Tuning a minibinder against the E. coli L-fucose operon activator

The target is the L-fucose operon activator of Escherichia coli. The site combines an exposed strand near the C-terminus, the helical segments around it, and a helix from earlier in the chain.

Target sequence: MGALNISTVKNQDSGDPFHIRLKSHYAHKADIAREALAWIEEGMVIALDASSTCWYLARQLPDINIQVFTNSHPICHELGKRERIQLISSGGTLERKYGCYVNPSLISQLKSLEIDLFIFSCEGIDSSGALWDSNAINADYKSMLLKRAAQSLLLIDKSKFNRSGEARIGHLDEVTHIISDERQVATSLVTA

Starting binder, 64 residues: MTEEEYRERLRELARAEAALKPGEKLKTIVFLSGEVSILYEGELVEYTIEEAIEALREIARRMQ

Computed backbone of the complex, before any changes:
């Protein structure tokens, strides 16, 4: 009965129950993630962030000959079930709050990889086209991957538009491809 | 168009984009409704997915 989540949820979440918000919100994330499968082919090296959208992508990945680099603990758990996918965990210390690993050697790890495609999401896109996350750990990871991957694919739903966050990832101009359910993203690309 | 046909078109789109030269200032946006917007040389044009595939192939031909 003393579970912190029960008290915290009732104090912080007076609206819809968690399971309703999760189901409704994640259906769109799952659909966006399913579209991303078209960019993934045998022989590729891809990187995934620790977003819930990329977790939905990982669940839908076929067990094919690809390499997947990630800092996400939940994605490592999901892909550890696959036999043909070569999972490359960033390793390091687990940040339980965000479900991701922090490894001081990340830059060195990324220099040894030829990442074809970085697939990610974010917590916000503001009116200037800046991409935001809720914390520096995830923002730093995404910023490094955007600079080192040959191409990038942003998976973004309408709930993230006109928002900023605690930590800046970069700018929409750094992104190669976008999958979205929100047409405003096109306007954000042409404004400066 | 069936869902399977649509997904094959998406793969065609992704391959057509991958055939472009690295560093080309081109961005694609795929909407869940099935439309594709392409930003190229400062112009944003909305296409059906089949039109987008052909547009990318035409851009690739011009680069040769």
């Amino acid at each position: 009965m003393g579970a912190l989540n029960i008290s915290t949820v009732k104090n912080q979440d007076s609206g819809d129950p968690f399971h309703i918000r999760l189901k409704s919100h994640y259906a769109h994330k799952a659909d966006i993630a399913r579209e991303a499968l078209a960019w993934i082919e045998e022989g590729m090296v891809i990187a995934l962030d620790a977003s819930s959208t990329c977790w939905y992508l990982a669940r839908q990945l076929p067990d094919i000959n690809i390499q997947v680099f990630t800092n996400s603990h939940p994605i490592c758990h999901e892909l550890g079930k696959r036999e043909r996918i070569q999972l490359i965990s960033s390793g390091g210390t687990l940040e339980r709050k965000y479900g991701c690993y922090v490894n001081p050697s990340l830059i060195s790890q990324l220099k040894s990889l030829e990442i074809d495609l970085f697939i990610f999401s974010c917590e916000g896109i503001d009116s200037s086209g800046a991409l935001w996350d809720s914390n520096a750990i995830n923002a730093d990871y995404k910023s490094m991957l955007l600079k080192r991957a040959a191409q990038s694919l942003l998976l973004i739903d309408k709930s993230k538009f006109n928002r900023s966050g605690e930590a800046r990832i970069g700018h929409l101009d750094e992104v190669t491809h976008i999958i979205s359910d929100e047409r405003q993203v096109a306007t954000s690309l042409v404004t400066a | 168009m069936t869902e399977e046909e649509y997904r094959e078109r998406l793969r065609e789109l992704a391959r057509a984009e991958a055939a472009l030269k690295p560093g080309e200032k081109l961005k694609t946006i795929v909407f869940l409704s099935g439309e594709v917007s392409i930003l190229y040389e400062g112009e944003l044009v909305e296409y059906t997915i089949e039109e987008a595939i052909e547009a990318l192939r035409e851009i690739a031909r011009r680069m040769q």

The binder's first strand pairs with the target backbone at I178 and S180, while its first helix lies across target E35, A38 and W39. Both chains have an E35, so watch which is meant. All structures and outcomes here come from computation, with no assay behind them.

Round 1 is R7H + F31L. Binder R7, in the first helix, sits against the like-charged target R34, and F31, in the first strand, rests on target E182, R183 and V185. The ranking is essentially unchanged, so neither swap is kept. H7 touches target R34 and E35, and L31 touches S180 and R183. Removing the apparent repulsion brings no net gain in this pairing.

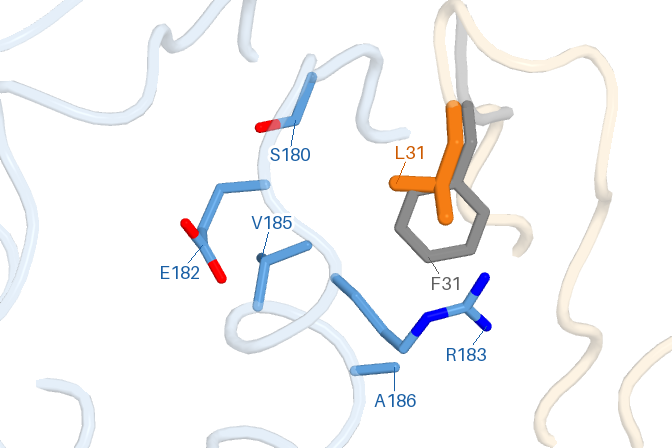
F31L beside target S180, E182, R183 and V185, with the old side chain gray, the new one orange and target residues blue. In every panel, a dashed line is a polar contact in that particular model; the text goes by what most predictions agree on, which may be fewer bonds.

Round 2 tries E35I + L39Q on the second strand. Binder E35 forms a salt bridge with target R183, and L39 grazes target L189 and V190. Predicted affinity is lower, and the starting design stays. I35 only brushes R183, which also loses its hydrogen bond from binder S33, while Q39 skims V190. The missing charge pair is a plausible cause.

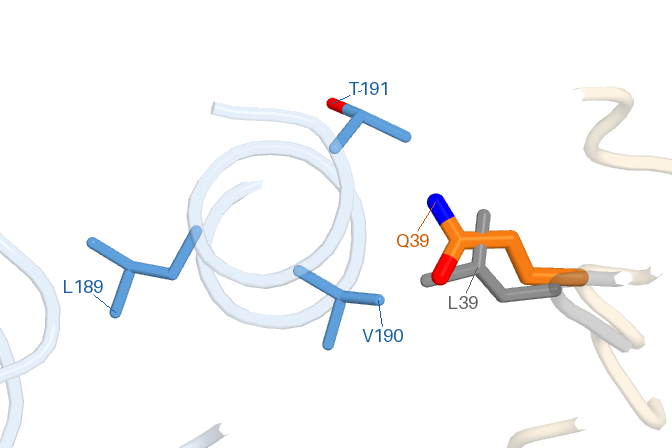
L39Q near target L189 and V190.

In round 3, R7M + K27N replaces the arginine beside target R34 and a first-strand lysine that hydrogen-bonds to the target backbone at D173 and V175. This pair comes out ahead in the prediction and becomes the best design so far. M7 contacts target R34 and E35, N27 keeps the V175 bond, and binder T28 gains a backbone bond to target T176. Binder I29 and L39 also settle against target V185 and L189, respectively. A shorter residue at 27 may help the strand seat, though either swap could contribute.

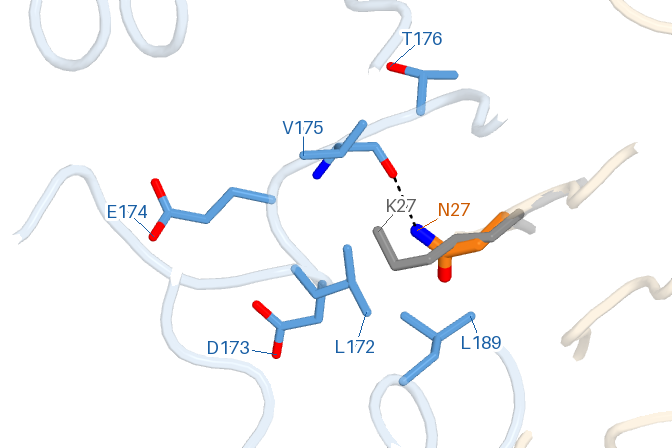
K27N with target D173, V175, T176 and L189.

Round 4 is I29V + F31M. Binder I29 lies against target I178, V185, A186 and L189, and F31 against E182, R183 and V185. The prediction hardly moves, and the pair is dropped. V29 retains only I178 and A186, while M31 runs along target S180 through R183, so losses and gains may cancel.

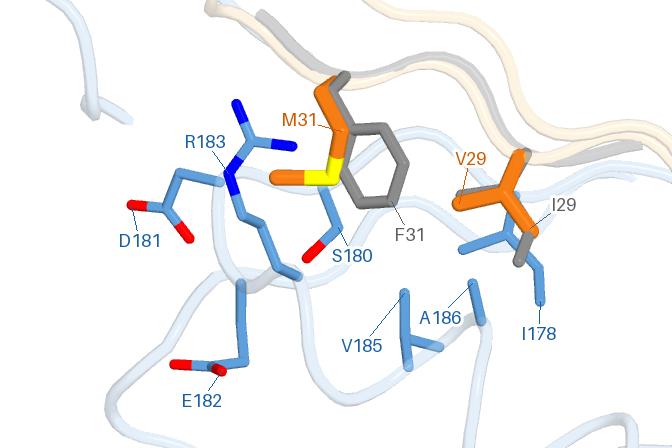
I29V + F31M among target I178, S180, R183 and A186.

Round 5 brings E17H + E24P. Binder E17, in the first helix, hydrogen-bonds to target W39 and H177, while loop residue E24 has no lasting target contact. Predicted affinity is higher, so both swaps carry forward. H17 still bonds to H177, P24 stays off the target, and binder N27 gains a bond to the target D173 backbone. The contacts offer no clear explanation, although proline might stiffen the loop.

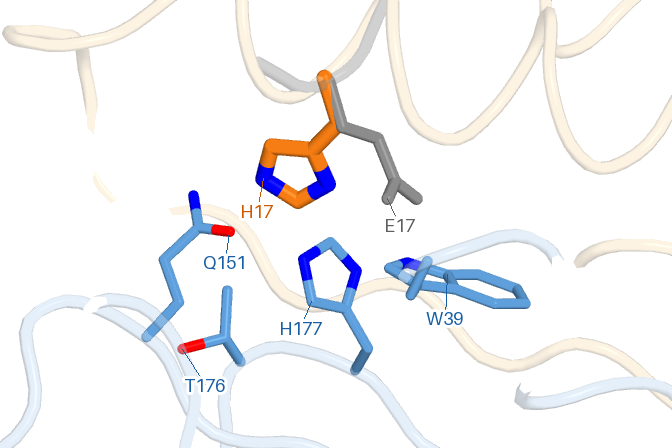
E17H beside target W39 and H177.

Round 6 tests N27K + F31Y. Binder N27 bonds to the target backbone at D173 and V175, and F31 still covers target E182, R183 and V185. The variant ranks worse and is discarded. K27 makes the same backbone bonds, but binder I29 and Y31 lack contact with V185, and L39 leaves target L189. The longer lysine may disturb the packing nearby.

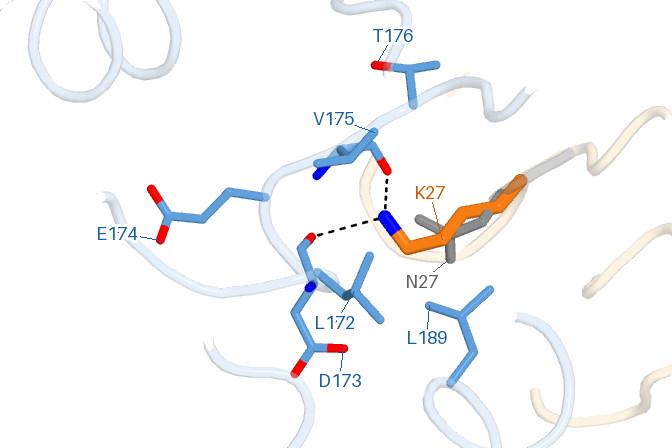
N27K near target D173, V175 and L189.

Round 7, F31Y + S37N, changes the same ring along with a second-strand serine that makes no consistent target contact. It ties with the best design so far, which stays. Y31 keeps the phenylalanine's partners and N37 just reaches target A186, suggesting that both swaps are tolerated.

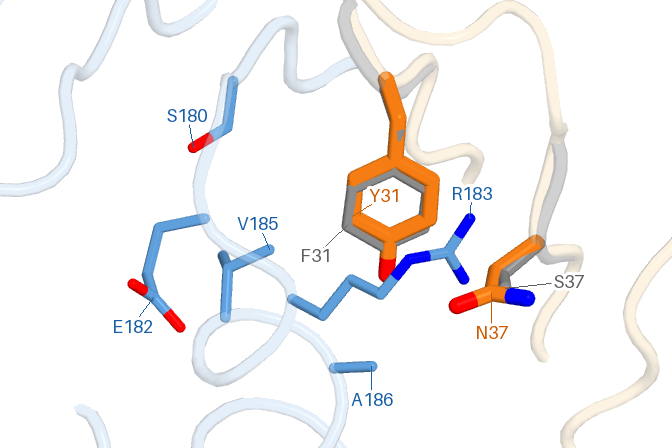
F31Y + S37N with target E182, R183, V185 and A186.

Round 8 combines N27K + S37N, replacing the backbone-binding asparagine and that same serine. It comes out behind in the prediction. K27 again keeps the backbone bonds, while binder I29 loses target V185 and binder L44 loses target A186. Since F31Y and S37N are neutral together, lysine is the likely liability here and in round 6.

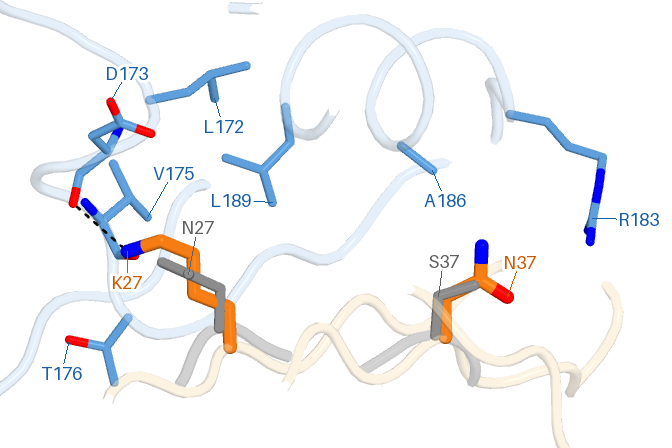
N27K + S37N with target D173, V175, A186 and L189.

Round 9 is N27A + L32D. Besides the asparagine, it changes a loop leucine nestled among target D31, I32, E35 and D181. Predicted affinity drops. A27 has no side chain able to hydrogen-bond, and D32 keeps its backbone bond to target S180 but packs only against the like-charged D181. Lost bonds, lost packing and repulsion could all contribute.

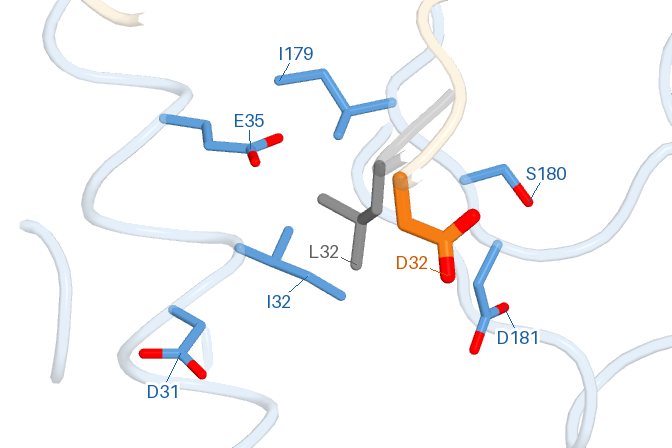
L32D among target D31, I32, E35 and D181.

In round 10 the swaps are M7I + T28N. Binder M7 now touches target E35 and A38, and T28 pairs through its backbone with target T176 and I178. The result ranks worse. I7 loses A38, while N28 keeps the pairing and bonds to target H177 as binder H17 loses its own bond there. Branched isoleucine may fit the helix less well, or asparagine may suit the strand less than threonine.

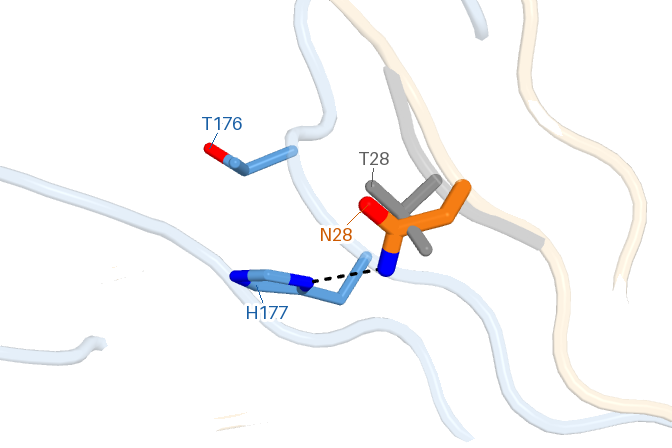
T28N beside target T176 and H177.

Round 11 tries L10N + E35R. Binder L10, in the first helix, leans on target E35 and A38, and binder E35 pairs with target R183. Predicted affinity is far lower. N10 hydrogen-bonds to target E35, but R35 finds no stable partner and binder V30 loses target W39. Likely reasons are a polar group in a hydrophobic contact and a reversed charge near R183.

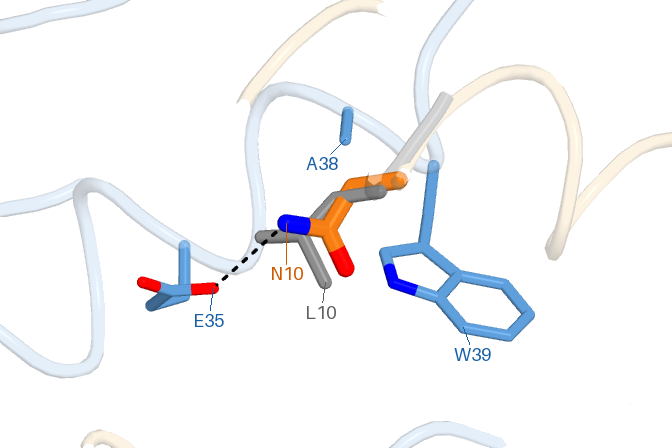
L10N with target E35, A38 and W39.

Round 12 is L39E + E46F. Binder L39 touches target L189, and E46, on the third strand, also forms a salt bridge with target R183. This design falls far behind in the prediction. E39 comes away from the target, F46 lies against R183 and A186, and binder N27 loses its bonds to the target backbone. Aromatic packing may be a poor substitute for the charge pair, but the lost leucine could matter too.

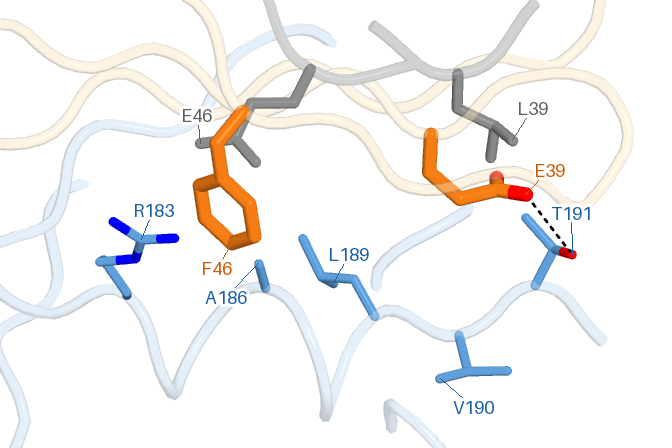
L39E + E46F near target R183, A186 and L189.

Round 13, N27W + L39A, changes binder residues that both touch target L189, with N27 also bonding to the target backbone. It ranks far worse. W27 rests on target D173 without those bonds, A39 barely reaches target V190, and binder T28 unpairs from target T176. The bulky ring may pry up this end of the strand while alanine removes supporting packing.

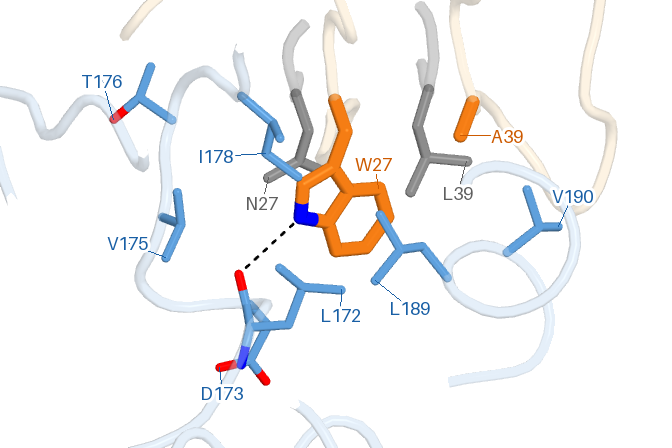
N27W + L39A with target D173, T176, L189 and V190.

Round 14 uses L10F + E35N, revisiting the leucine on target E35 and A38 and the glutamate paired with target R183. Predicted affinity falls steeply, leaving the round 5 design in place. F10 touches only target E35, from which binder Y6 and M7 pull away, and N35 holds no contact. The ring may crowd the helix, and the salt bridge is again gone.

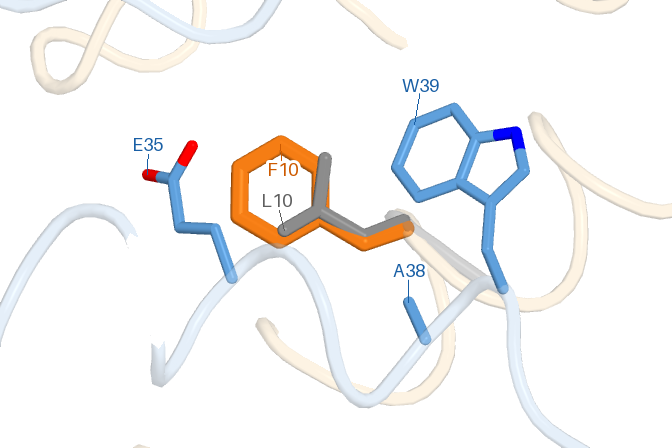
L10F beside target E35, A38 and W39.

Round 15 is P22L + F31Y. Binder P22 sits in a loop without persistent target contact, and F31 meets target E182, R183 and V185. The pair ranks better and becomes the best design so far. L22 stays off the target and Y31 touches E182 and R183. Binder T28 and S33 gain hydrogen bonds to target H177 and R183, respectively, while H17 loses its bond to H177 and binder K25 and N27 lose theirs to target D173. F31Y brings no gain in its earlier pairings, so the loop change may matter, but the contacts do not show how.

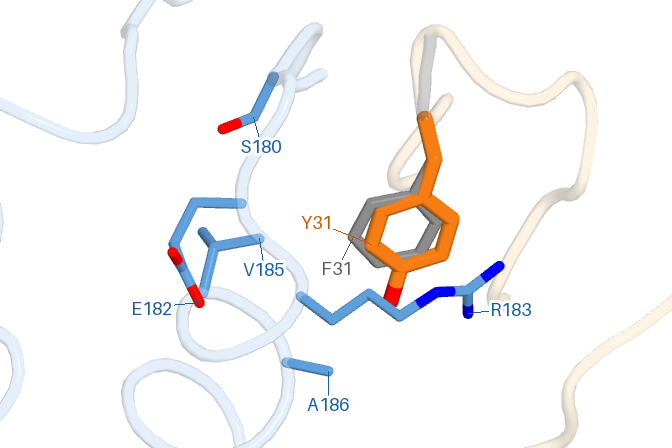
F31Y near target E182, R183 and V185.

Round 16 tests A14Q + L39Q. Binder A14, in the first helix, sits on target W39, and binder L39 on target L189. Predicted affinity is about level, so neither swap is kept. Both glutamines retain those contacts, and Q14 adds hydrogen bonds to target E41 and the A38 backbone, while binder I29 loses L189. Exposed hydrogen bonds compete with water and may add little, or the swaps may offset each other.

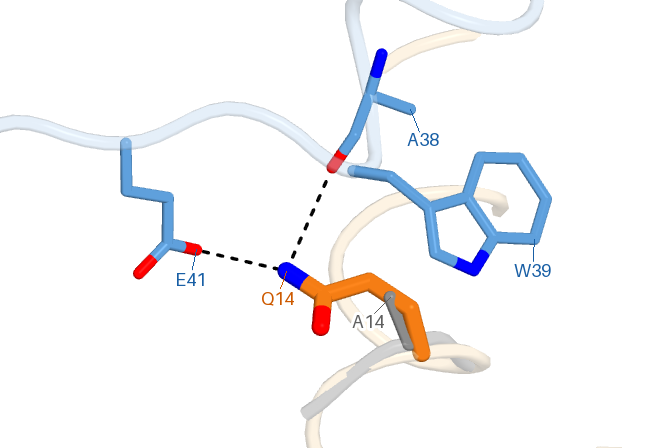
A14Q with target A38, W39 and E41.

The overall best is the round 15 design, carrying R7M + E17H + P22L + E24P + K27N + F31Y. It ranks far better than the start, and its interface is predicted with confidence.

Final sequence: MTEEEYMERLRELARAHAALKLGPKLNTIVYLSGEVSILYEGELVEYTIEEAIEALREIARRMQ

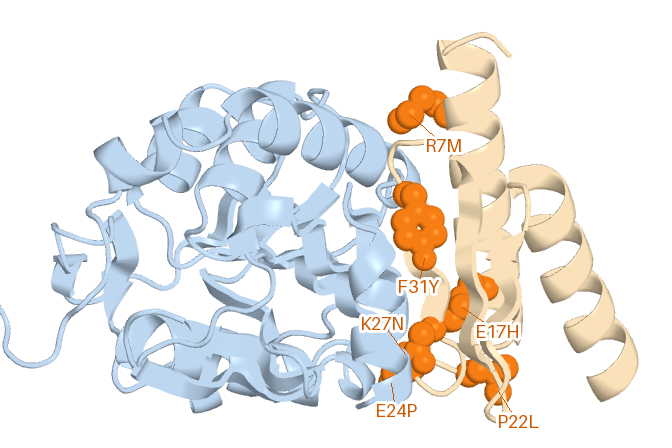
The final complex, with the target pale blue, the binder pale orange and side chains that differ from the start as orange spheres.

The predictions favor a binder whose residues 28 to 32 pair with the target backbone at T176, I178 and S180. The clearest side-chain preference is asparagine at binder 27, compact and able to bond to the target V175 backbone. Designs with lysine, alanine or tryptophan there rank lower. The favored design also keeps threonine at 28, hydrophobic residues at 29 to 31, with some latitude at 29 and 31, and leucine at 32.

Against target E35, A38 and W39, the predictions favor methionine at binder 7 and leucine at 10. Around target R183 they favor glutamates at binder 35 and 46, with leucines at 39 and 44 covering target A186, L189 and V190, although glutamine at 39 can be tolerated. They argue against removing either glutamate, putting an acid at 32 or 39, shrinking 39 to alanine, or making 10 polar or bulky. Each of those warnings comes from paired swaps, so the blame on any single position remains an inference.